Biochemist: A protein surface mixes greasy patches with polar groups, and a binder has to cover the former while replacing the hydrogen bonds that the latter make with water. That is the problem a nanobody faces on this bacterial DUF1653 domain-containing protein.

The target is: MHLPPGRYKHFKGNYYQVIGVAKHSETEEPLVVYRSEKDNSLWVRPLAMFTEQVEVNNQLISRFTYLGQDNLSEGI

The starting nanobody is: QVQLQESGGGLEQAGDSLRLSCAASGLTEYIYNDGWFRQAPGKEREFVAYINAVSGSTYYTNSVKGRFTISRDNAKNTVYLQMNSLKPEDTAVYYCARPPVGYSGSNSAGYAYWGQGTQVTVSS

This is the structural model for those sequences.
């Protein structure tokens, strides 16, 4: 499962940096690793839940919306 | 670039069934979520169905719920719309669409990739 690293906006307005997707060592469930821009805390969430949508004002929108990778590194 | 091609449209009678396919090609490094939209003559394009490629969760507009089923074959990079119990009101050009990676929803303005469309006509 591939999720682009970079900046995401949560539907409630906060911003997060997705570092990557890891596997849970015992269940192998894919987990998104991301950092809150508000307080720099590090979080994990199942990939399926990270990519789900929510209903807001009778519209389906993404829980997290990709904004790109503003600090692009050319070196890999 | 992702390219989408719908197929399977045609002329049907009310009560009949029809299956639409949407084959995707191009850059496939990321798994994309998929939607179906439709546009009847003189009307705005409207959301029909959505599938999350990761969870398999599906969502439908109320007028098709219980009659239409969206599904996906990841190995073929193809999404399907099974349309049962067709009504004349289902007459439209049907489009498959993909949002940018990390976006999903029912608003057509959030979709970046669109197919050419396939006509479905349902006679009474």
């Amino acid at each position: 499962m591939h999720l682009p690293p970079g900046r995401y906006k949560h539907f409630k307005g906060n911003y997060y940096q997705v570092i990557g997707v890891a596997k849970h060592s015992e269940t192998e469930e894919p987990l998104v690793v991301y950092r809150s821009e508000k307080d720099n805390s590090l979080w994990v969430r199942p990939l399926a839940m990270f990519t789900e949508q929510v209903e807001v004002n009778n519209q389906l929108i993404s829980r997290f919306t990709y904004l790109g990778q503003d600090n692009l590194s050319e070196g890999i | 670039q992702v390219q989408l091609q719908e197929s399977g449209g045609g002329l049907e009678q009310a009560g009949d069934s029809l299956r639409l396919s949407c084959a995707a090609s191009g850059l496939t490094e990321y798994i994309y979520n998929d939607g179906w939209f439709r546009q009847a003559p003189g009307k705005e394009r409207e959301f029909v169905a959505y599938i999350n490629a990761v969870s398999g969760s599906t969502y439908y507009t109320n007028s098709v719920k219980g009659r239409f089923t969206i599904s996906r074959d990841n190995a073929k990079n193809t999404v399907y719309l099974q349309m049962n119990s067709l009504k004349p009101e289902d007459t439209a050009v049907y489009y498959c669409a993909r949002p940018p990676v990390g976006y999903s929803g029912s608003n057509s303005a959030g979709y970046a990739y669109w197919g050419q469309g396939t006509q479905v006509t349902v006679s009474s």

Structural biologist: The structures and the effect of every mutation are inferred from computer predictions, not measured. Numbering runs sequentially along each chain, with no antibody scheme.

Biochemist: The first design makes G105A and S106T in the binder's CDR3. The starting nanobody has no reliable placement, so neither old residue has a known partner. Could these weaken the interaction?

Structural biologist: Unlikely; they should strengthen it greatly, and this becomes the working design. A105 rests against the target's Q53 and hydrogen-bonds to it through its backbone, while T106 meets the target's L60. Replacing glycine may steady the loop, though this pair alone cannot apportion the credit.

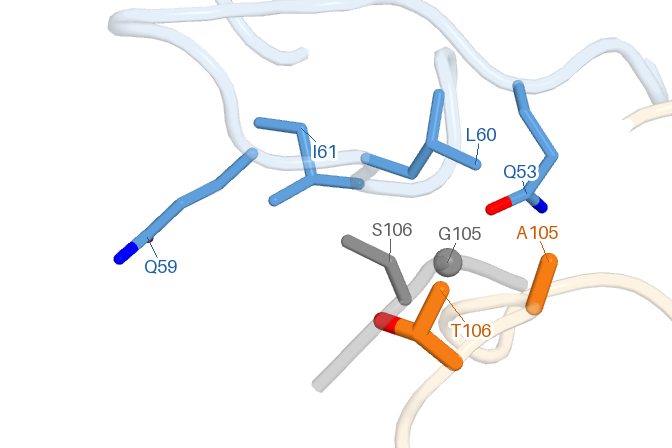
G105A and S106T near the target's Q53 and L60, with old side chains gray, new ones orange and target residues blue. Throughout, dashed lines are the polar contacts of just the one model drawn; the text goes by what most predictions agree on, which may be fewer bonds.

Biochemist: Y59 in CDR2 lies against the target's Q53 and L60 and hydrogen-bonds to the Q53 backbone. G102 in CDR3 pairs backbones with the target's Y66. Do Y59T and G102E make the binder stickier?

Structural biologist: No, it is predicted to be far less sticky, and it loses its defined pose. Threonine may be too short, or glutamate may crowd the backbone pairing.

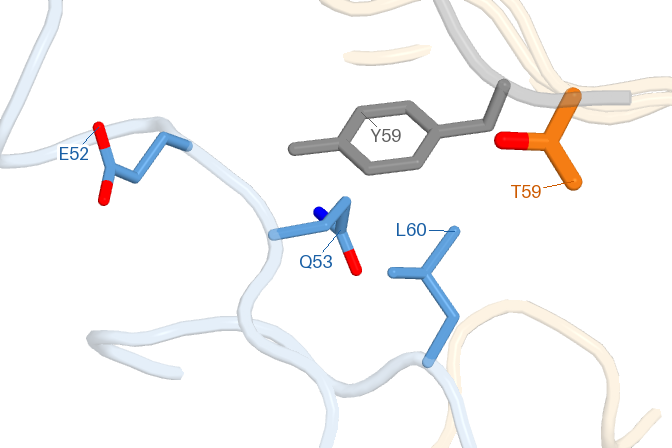
Y59T beside the target's E52, Q53 and L60.

Biochemist: How does binding shift with E29S and G102L? E29 in CDR1 only grazes the target's H2, and G102 has that bond to Y66.

Structural biologist: The prediction shifts sharply downward. S29 contacts the target's H2 and L102 reaches its L3, F50 and T51, but the Y66 bond disappears. I suspect position 102 needs glycine's smallness, although neither replacement comes alone.

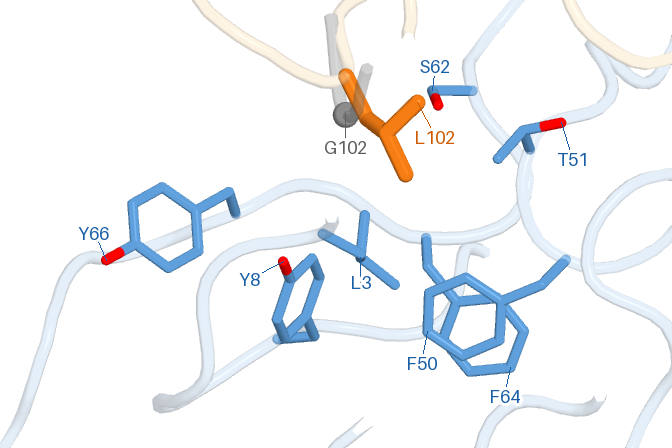
G102L among the target's L3, F50, T51 and Y66.

Biochemist: Y30 in CDR1 covers the target's H2 through P5. In CDR2, S55 touches the target's A48, and both S55 and S57 hydrogen-bond to its E52. Say whether Y30N, S55A and S57V raise binding.

Structural biologist: They don't; they lower predicted binding severely, leaving no dependable pose. A ring suited to proline surfaces and two hydroxyls suited to a carboxylate all go at once, so any could be responsible.

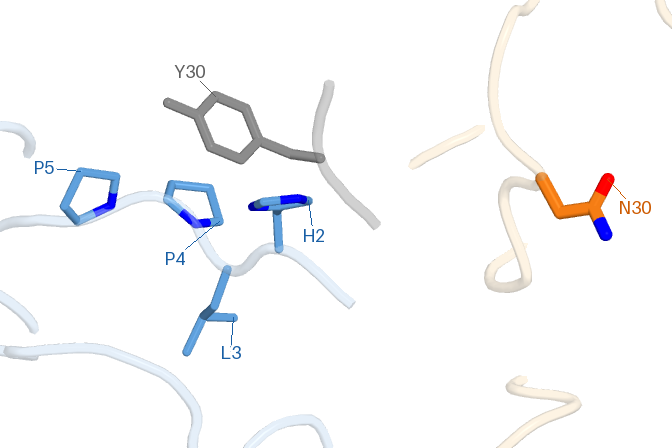
Y30N, overlaid on the earlier pose, beside the target's H2, L3, P4 and P5.

Biochemist: I31 in CDR1 contacts the target's M1, H2 and L47 and pairs backbones with H2. Does I31H damage the interface?

Structural biologist: Yes, binding likely suffers badly, and no convincing complex forms. Histidine is probably too polar for a spot between methionine and leucine.

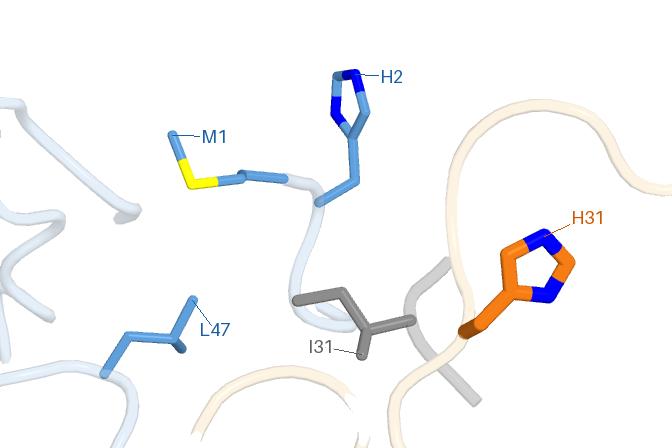
I31H, overlaid on the earlier pose, near the target's M1, H2 and L47.

Biochemist: P100 in CDR3 has no consistent contact with the target. Can P100L out-bind the working design?

Structural biologist: Yes, it is predicted to, and it becomes the working design. L100 reaches the target's P4 and Y66, and the binder's V101 also gains P4. Leucine's longer hydrocarbon side chain plausibly covers ring surfaces that proline cannot reach.

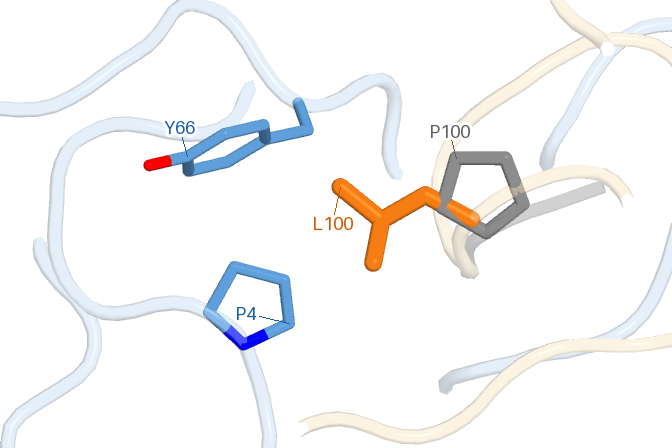
P100L beside the target's P4 and Y66.

Biochemist: Could A105N weaken the interaction? The alanine sits against the target's Q53, with a backbone hydrogen bond to it.

Structural biologist: Yes, it likely weakens it greatly, and the pose becomes uncertain. A larger, polar side chain may not fit where the backbone approaches so closely.

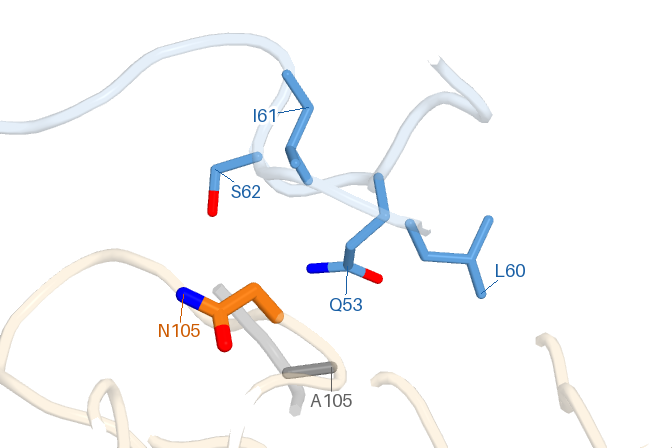
A105N near the target's Q53, L60 and S62.

Biochemist: Do I31Y and A53W make it stickier? I31 holds the target's M1, H2 and L47, while the binder's A53, in CDR2, has no regular partner.

Structural biologist: No, far less sticky in the prediction. Neither ring finds a lasting contact, and the binder's Y30 and L100 lose contacts too. The added bulk seems poorly accommodated in this sequence.

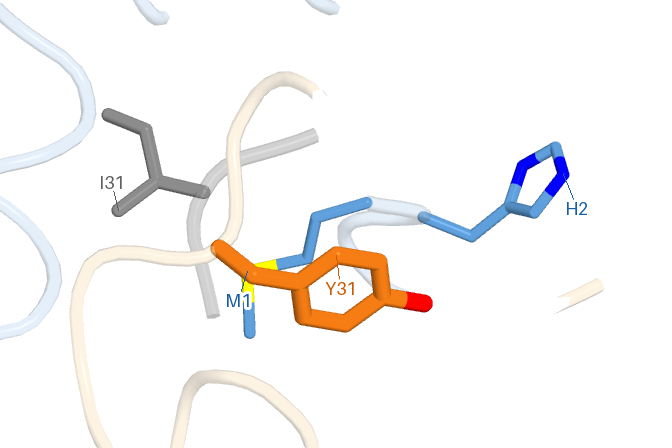
I31Y near the target's M1 and H2, with the old binder overlaid on the new pose.

Biochemist: N52 in CDR2 hydrogen-bonds to both the backbone and the side chain of the target's T51. How does binding shift with N52H?

Structural biologist: It is expected to shift far downward. H52 keeps one bond to the target's T51, bonds to its A48 backbone and touches A48 and E52. However, CDR1 loses contacts with the target's M1, P4 and P5, so the ring may be displacing the binder.

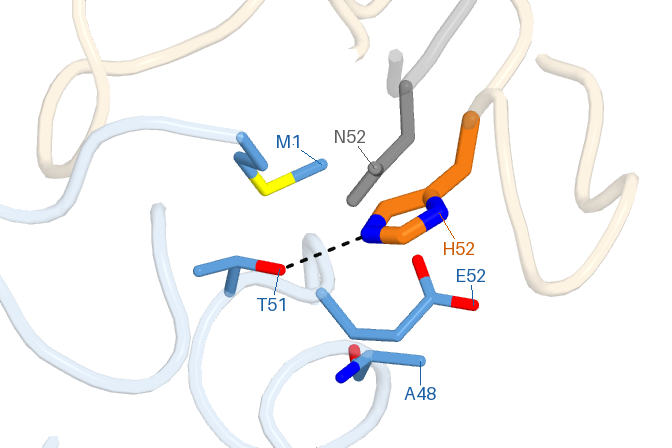
N52H near the target's A48, T51 and E52.

Biochemist: Say whether A53W with Y59W raises binding. A53 is unengaged, and Y59 has the target's Q53 and L60.

Structural biologist: It doesn't; modelled binding drops steeply. W53 finds no stable partner. W59 meets the target's E55, N58 and L60 but gives up Q53, and the binder's I31 loses its backbone bond to the target's H2. The larger ring at 59 may pull the binder out of register, though it isn't isolated.

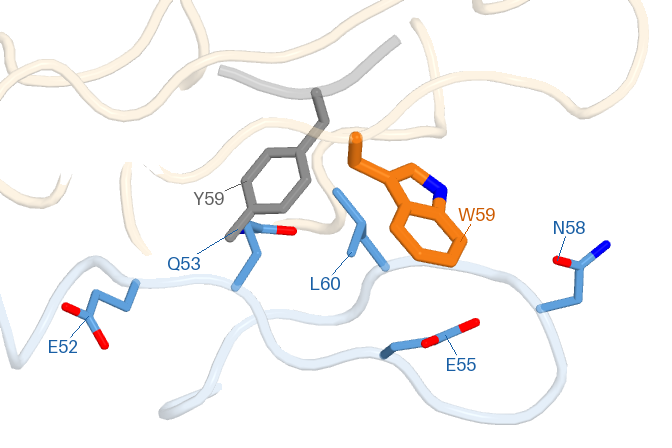
Y59W among the target's Q53, E55, N58 and L60.

Biochemist: Y50 in CDR2 and A105 both lean on the target's Q53. Do Y50F and A105G damage the interface?

Structural biologist: Yes, binding likely suffers heavily, with no trustworthy pose left. Only a hydroxyl and a methyl are removed, which suggests that the fit around this glutamine is exacting, but either loss could be the cause.

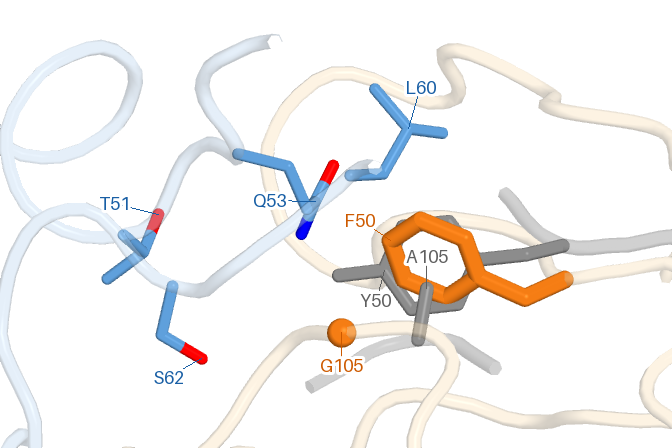
Y50F and A105G around the target's Q53.

Biochemist: Can I31Y, A53W and P99A together out-bind the working design? I31 has the target's M1, H2 and L47, while neither A53 nor P99, in CDR3, has a persistent contact.

Structural biologist: Yes, they are predicted to, and all three enter the working design. Y31 keeps isoleucine's contacts and backbone bond, and W53 lies against the target's M1. That comes despite the binder's N52 and Y59 each losing a hydrogen bond and S55 losing the target's A48.

A99 has no steady contact, yet it alone separates this from the earlier I31Y and A53W design. Removing proline may let CDR3 adjust so that the rings can settle. Its effect without them is unknown.

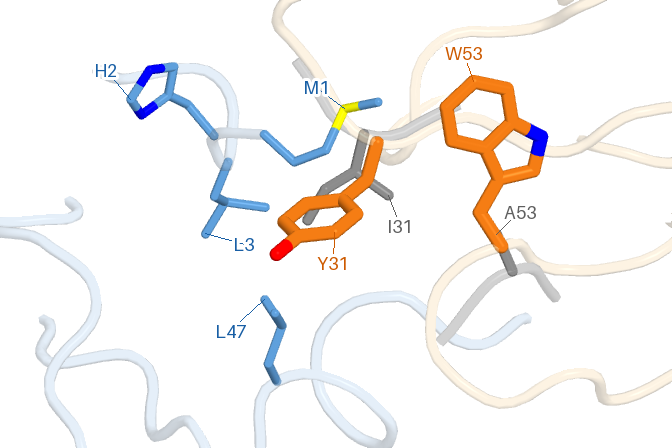
I31Y and A53W near the target's M1, H2 and L47.

Biochemist: Could Y31A weaken the interaction, with that tyrosine now against the target's M1, H2 and L47?

Structural biologist: Yes, it likely weakens it a great deal. A31 keeps the target's M1 and the backbone bond but loses L47, and CDR3 loses contacts with the target's P4 and Y66. Nonpolar bulk here seems to help seat the whole binder.

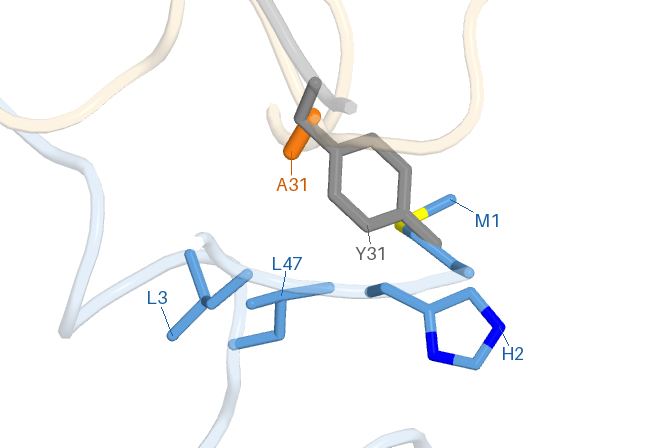
Y31A near the target's M1, H2 and L47.

Biochemist: Do Y31I, W53S and S104P make it stickier? Y31 has those same partners, W53 covers the target's M1, and S104 in CDR3 brushes its Q53 and L60.

Structural biologist: No, much less sticky, as modelled. I31 keeps the contacts and adds the target's L3, but S53 hardly reaches M1 and P104 has no firm partner. The binder's Y103 moves its backbone bond from the target's Q53 to S62, and L100 disengages. Losing the indole or stiffening the loop could each explain it.

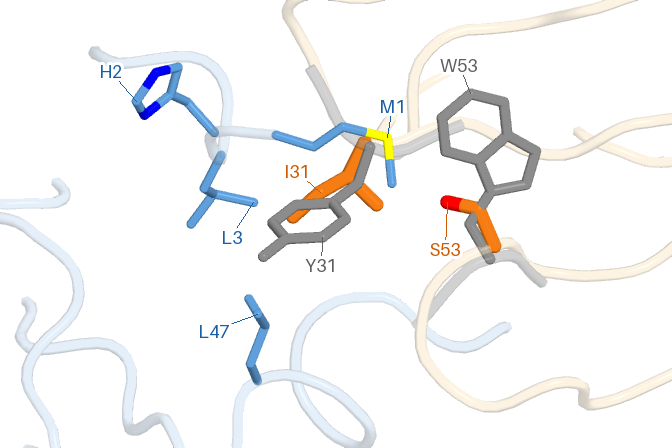
Y31I and W53S near the target's M1, H2, L3 and L47.

Biochemist: How does binding shift with Y31G and A105V, at the residues facing the target's M1, H2 and L47 on one side and Q53 on the other?

Structural biologist: The prediction shifts well downward. G31 retains only the backbone bond to the target's H2. V105 still touches the target's Q53, but both it and Y103 lose their backbone bonds there. The gap at 31 and the branching at 105 may both contribute.

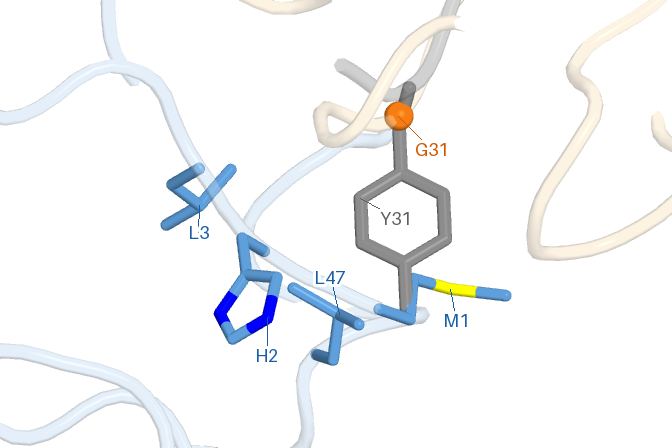
Y31G near the target's M1, H2 and L47.

Biochemist: T106 rests on the target's L60. Say whether T106S raises binding.

Structural biologist: It doesn't; predicted binding is about flat, so the working design keeps threonine. Serine touches the same leucine. The methyl appears dispensable, hinting that G105A mattered more in the first design.

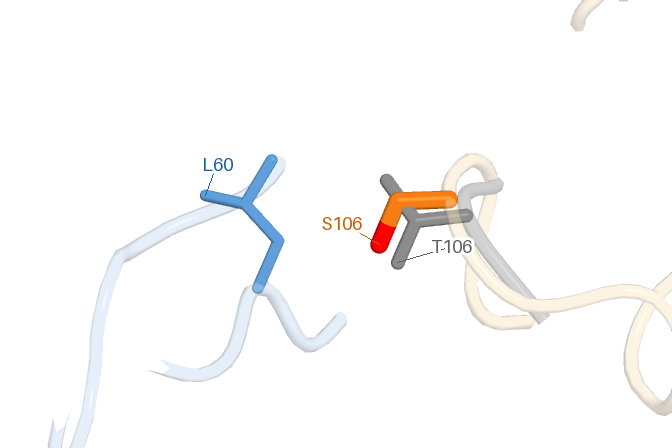
T106S beside the target's L60.

Biochemist: Does S104I damage the interface? The serine only skims the target's Q53 and L60.

Structural biologist: Yes, binding likely suffers greatly. I104 picks up the target's I61, a seemingly suitable hydrophobic partner, so the contacts don't explain the loss.

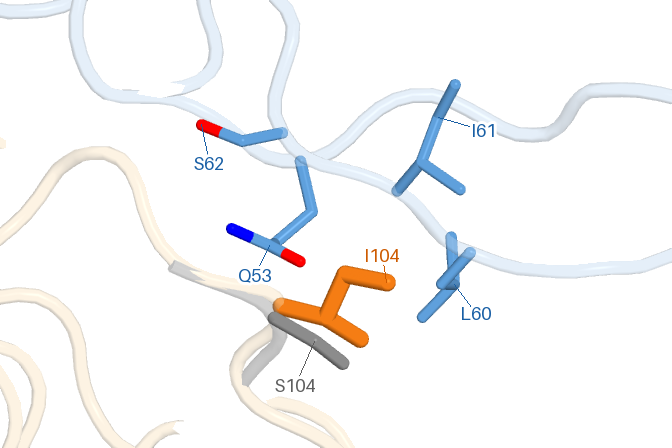
S104I near the target's Q53, L60 and I61.

Biochemist: Can T28G with S104T out-bind the working design? T28 in CDR1 is marginally in touch with the target's M1, as S104 is with Q53 and L60.

Structural biologist: No, it roughly ties in the prediction and isn't kept. G28 still grazes the target's M1, T104 meets its I61, and the binder's L100 loses the target's Y66. Since threonine and isoleucine reach the same partner, position 104 may prefer a small, polar residue.

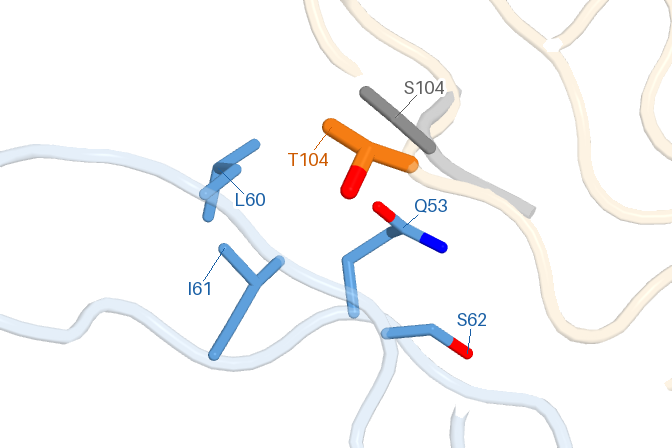
S104T near the target's Q53, L60 and I61.

Biochemist: Which design is best overall?

Structural biologist: The one carrying I31Y, A53W, P99A, P100L, G105A and S106T. It has a confidently modelled interface and is predicted to bind far better than the start.

Its sequence is: QVQLQESGGGLEQAGDSLRLSCAASGLTEYYYNDGWFRQAPGKEREFVAYINWVSGSTYYTNSVKGRFTISRDNAKNTVYLQMNSLKPEDTAVYYCARALVGYSATNSAGYAYWGQGTQVTVSS

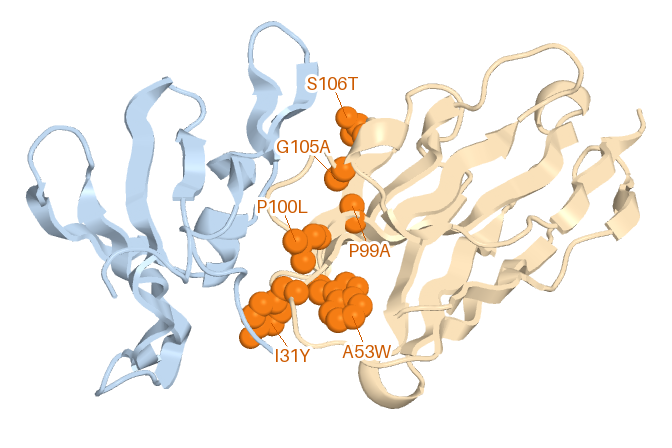
The whole final complex, with the target pale blue, the binder pale orange and the side chains that differ from the start as orange spheres.

Biochemist: What does this target want from a binder?

Structural biologist: The predictions favor nonpolar cover around its N-terminus, supported by backbone hydrogen bonds. The binder's Y30 covers the target's H2, P4 and P5, while E29 and Y31 pair backbones with H2. Position 31 wants a large, mostly hydrophobic side chain against the target's M1 and L47. Tyrosine there and tryptophan at 53 are favored in company with A99, and leucine at 100 bridges the target's P4 and Y66.

Along the target's helix, the binder's V54 supplies a hydrophobic contact, and the compact, polar N52 and S57 hydrogen-bond to the target's T51 and E52. At the strands, the predictions favor keeping the binder's Y50 and Y59 against the target's Q53 and L60, with G102 and A105 small enough for backbone bonds to the target's Y66 and Q53. Serine or threonine serves at 106.

They disfavor tiny residues or histidine at 31, histidine at 52, and added bulk at 104 beyond threonine or at 105, and probably at 102. New local contacts often accompany weaker predicted binding when another loop loses its hold.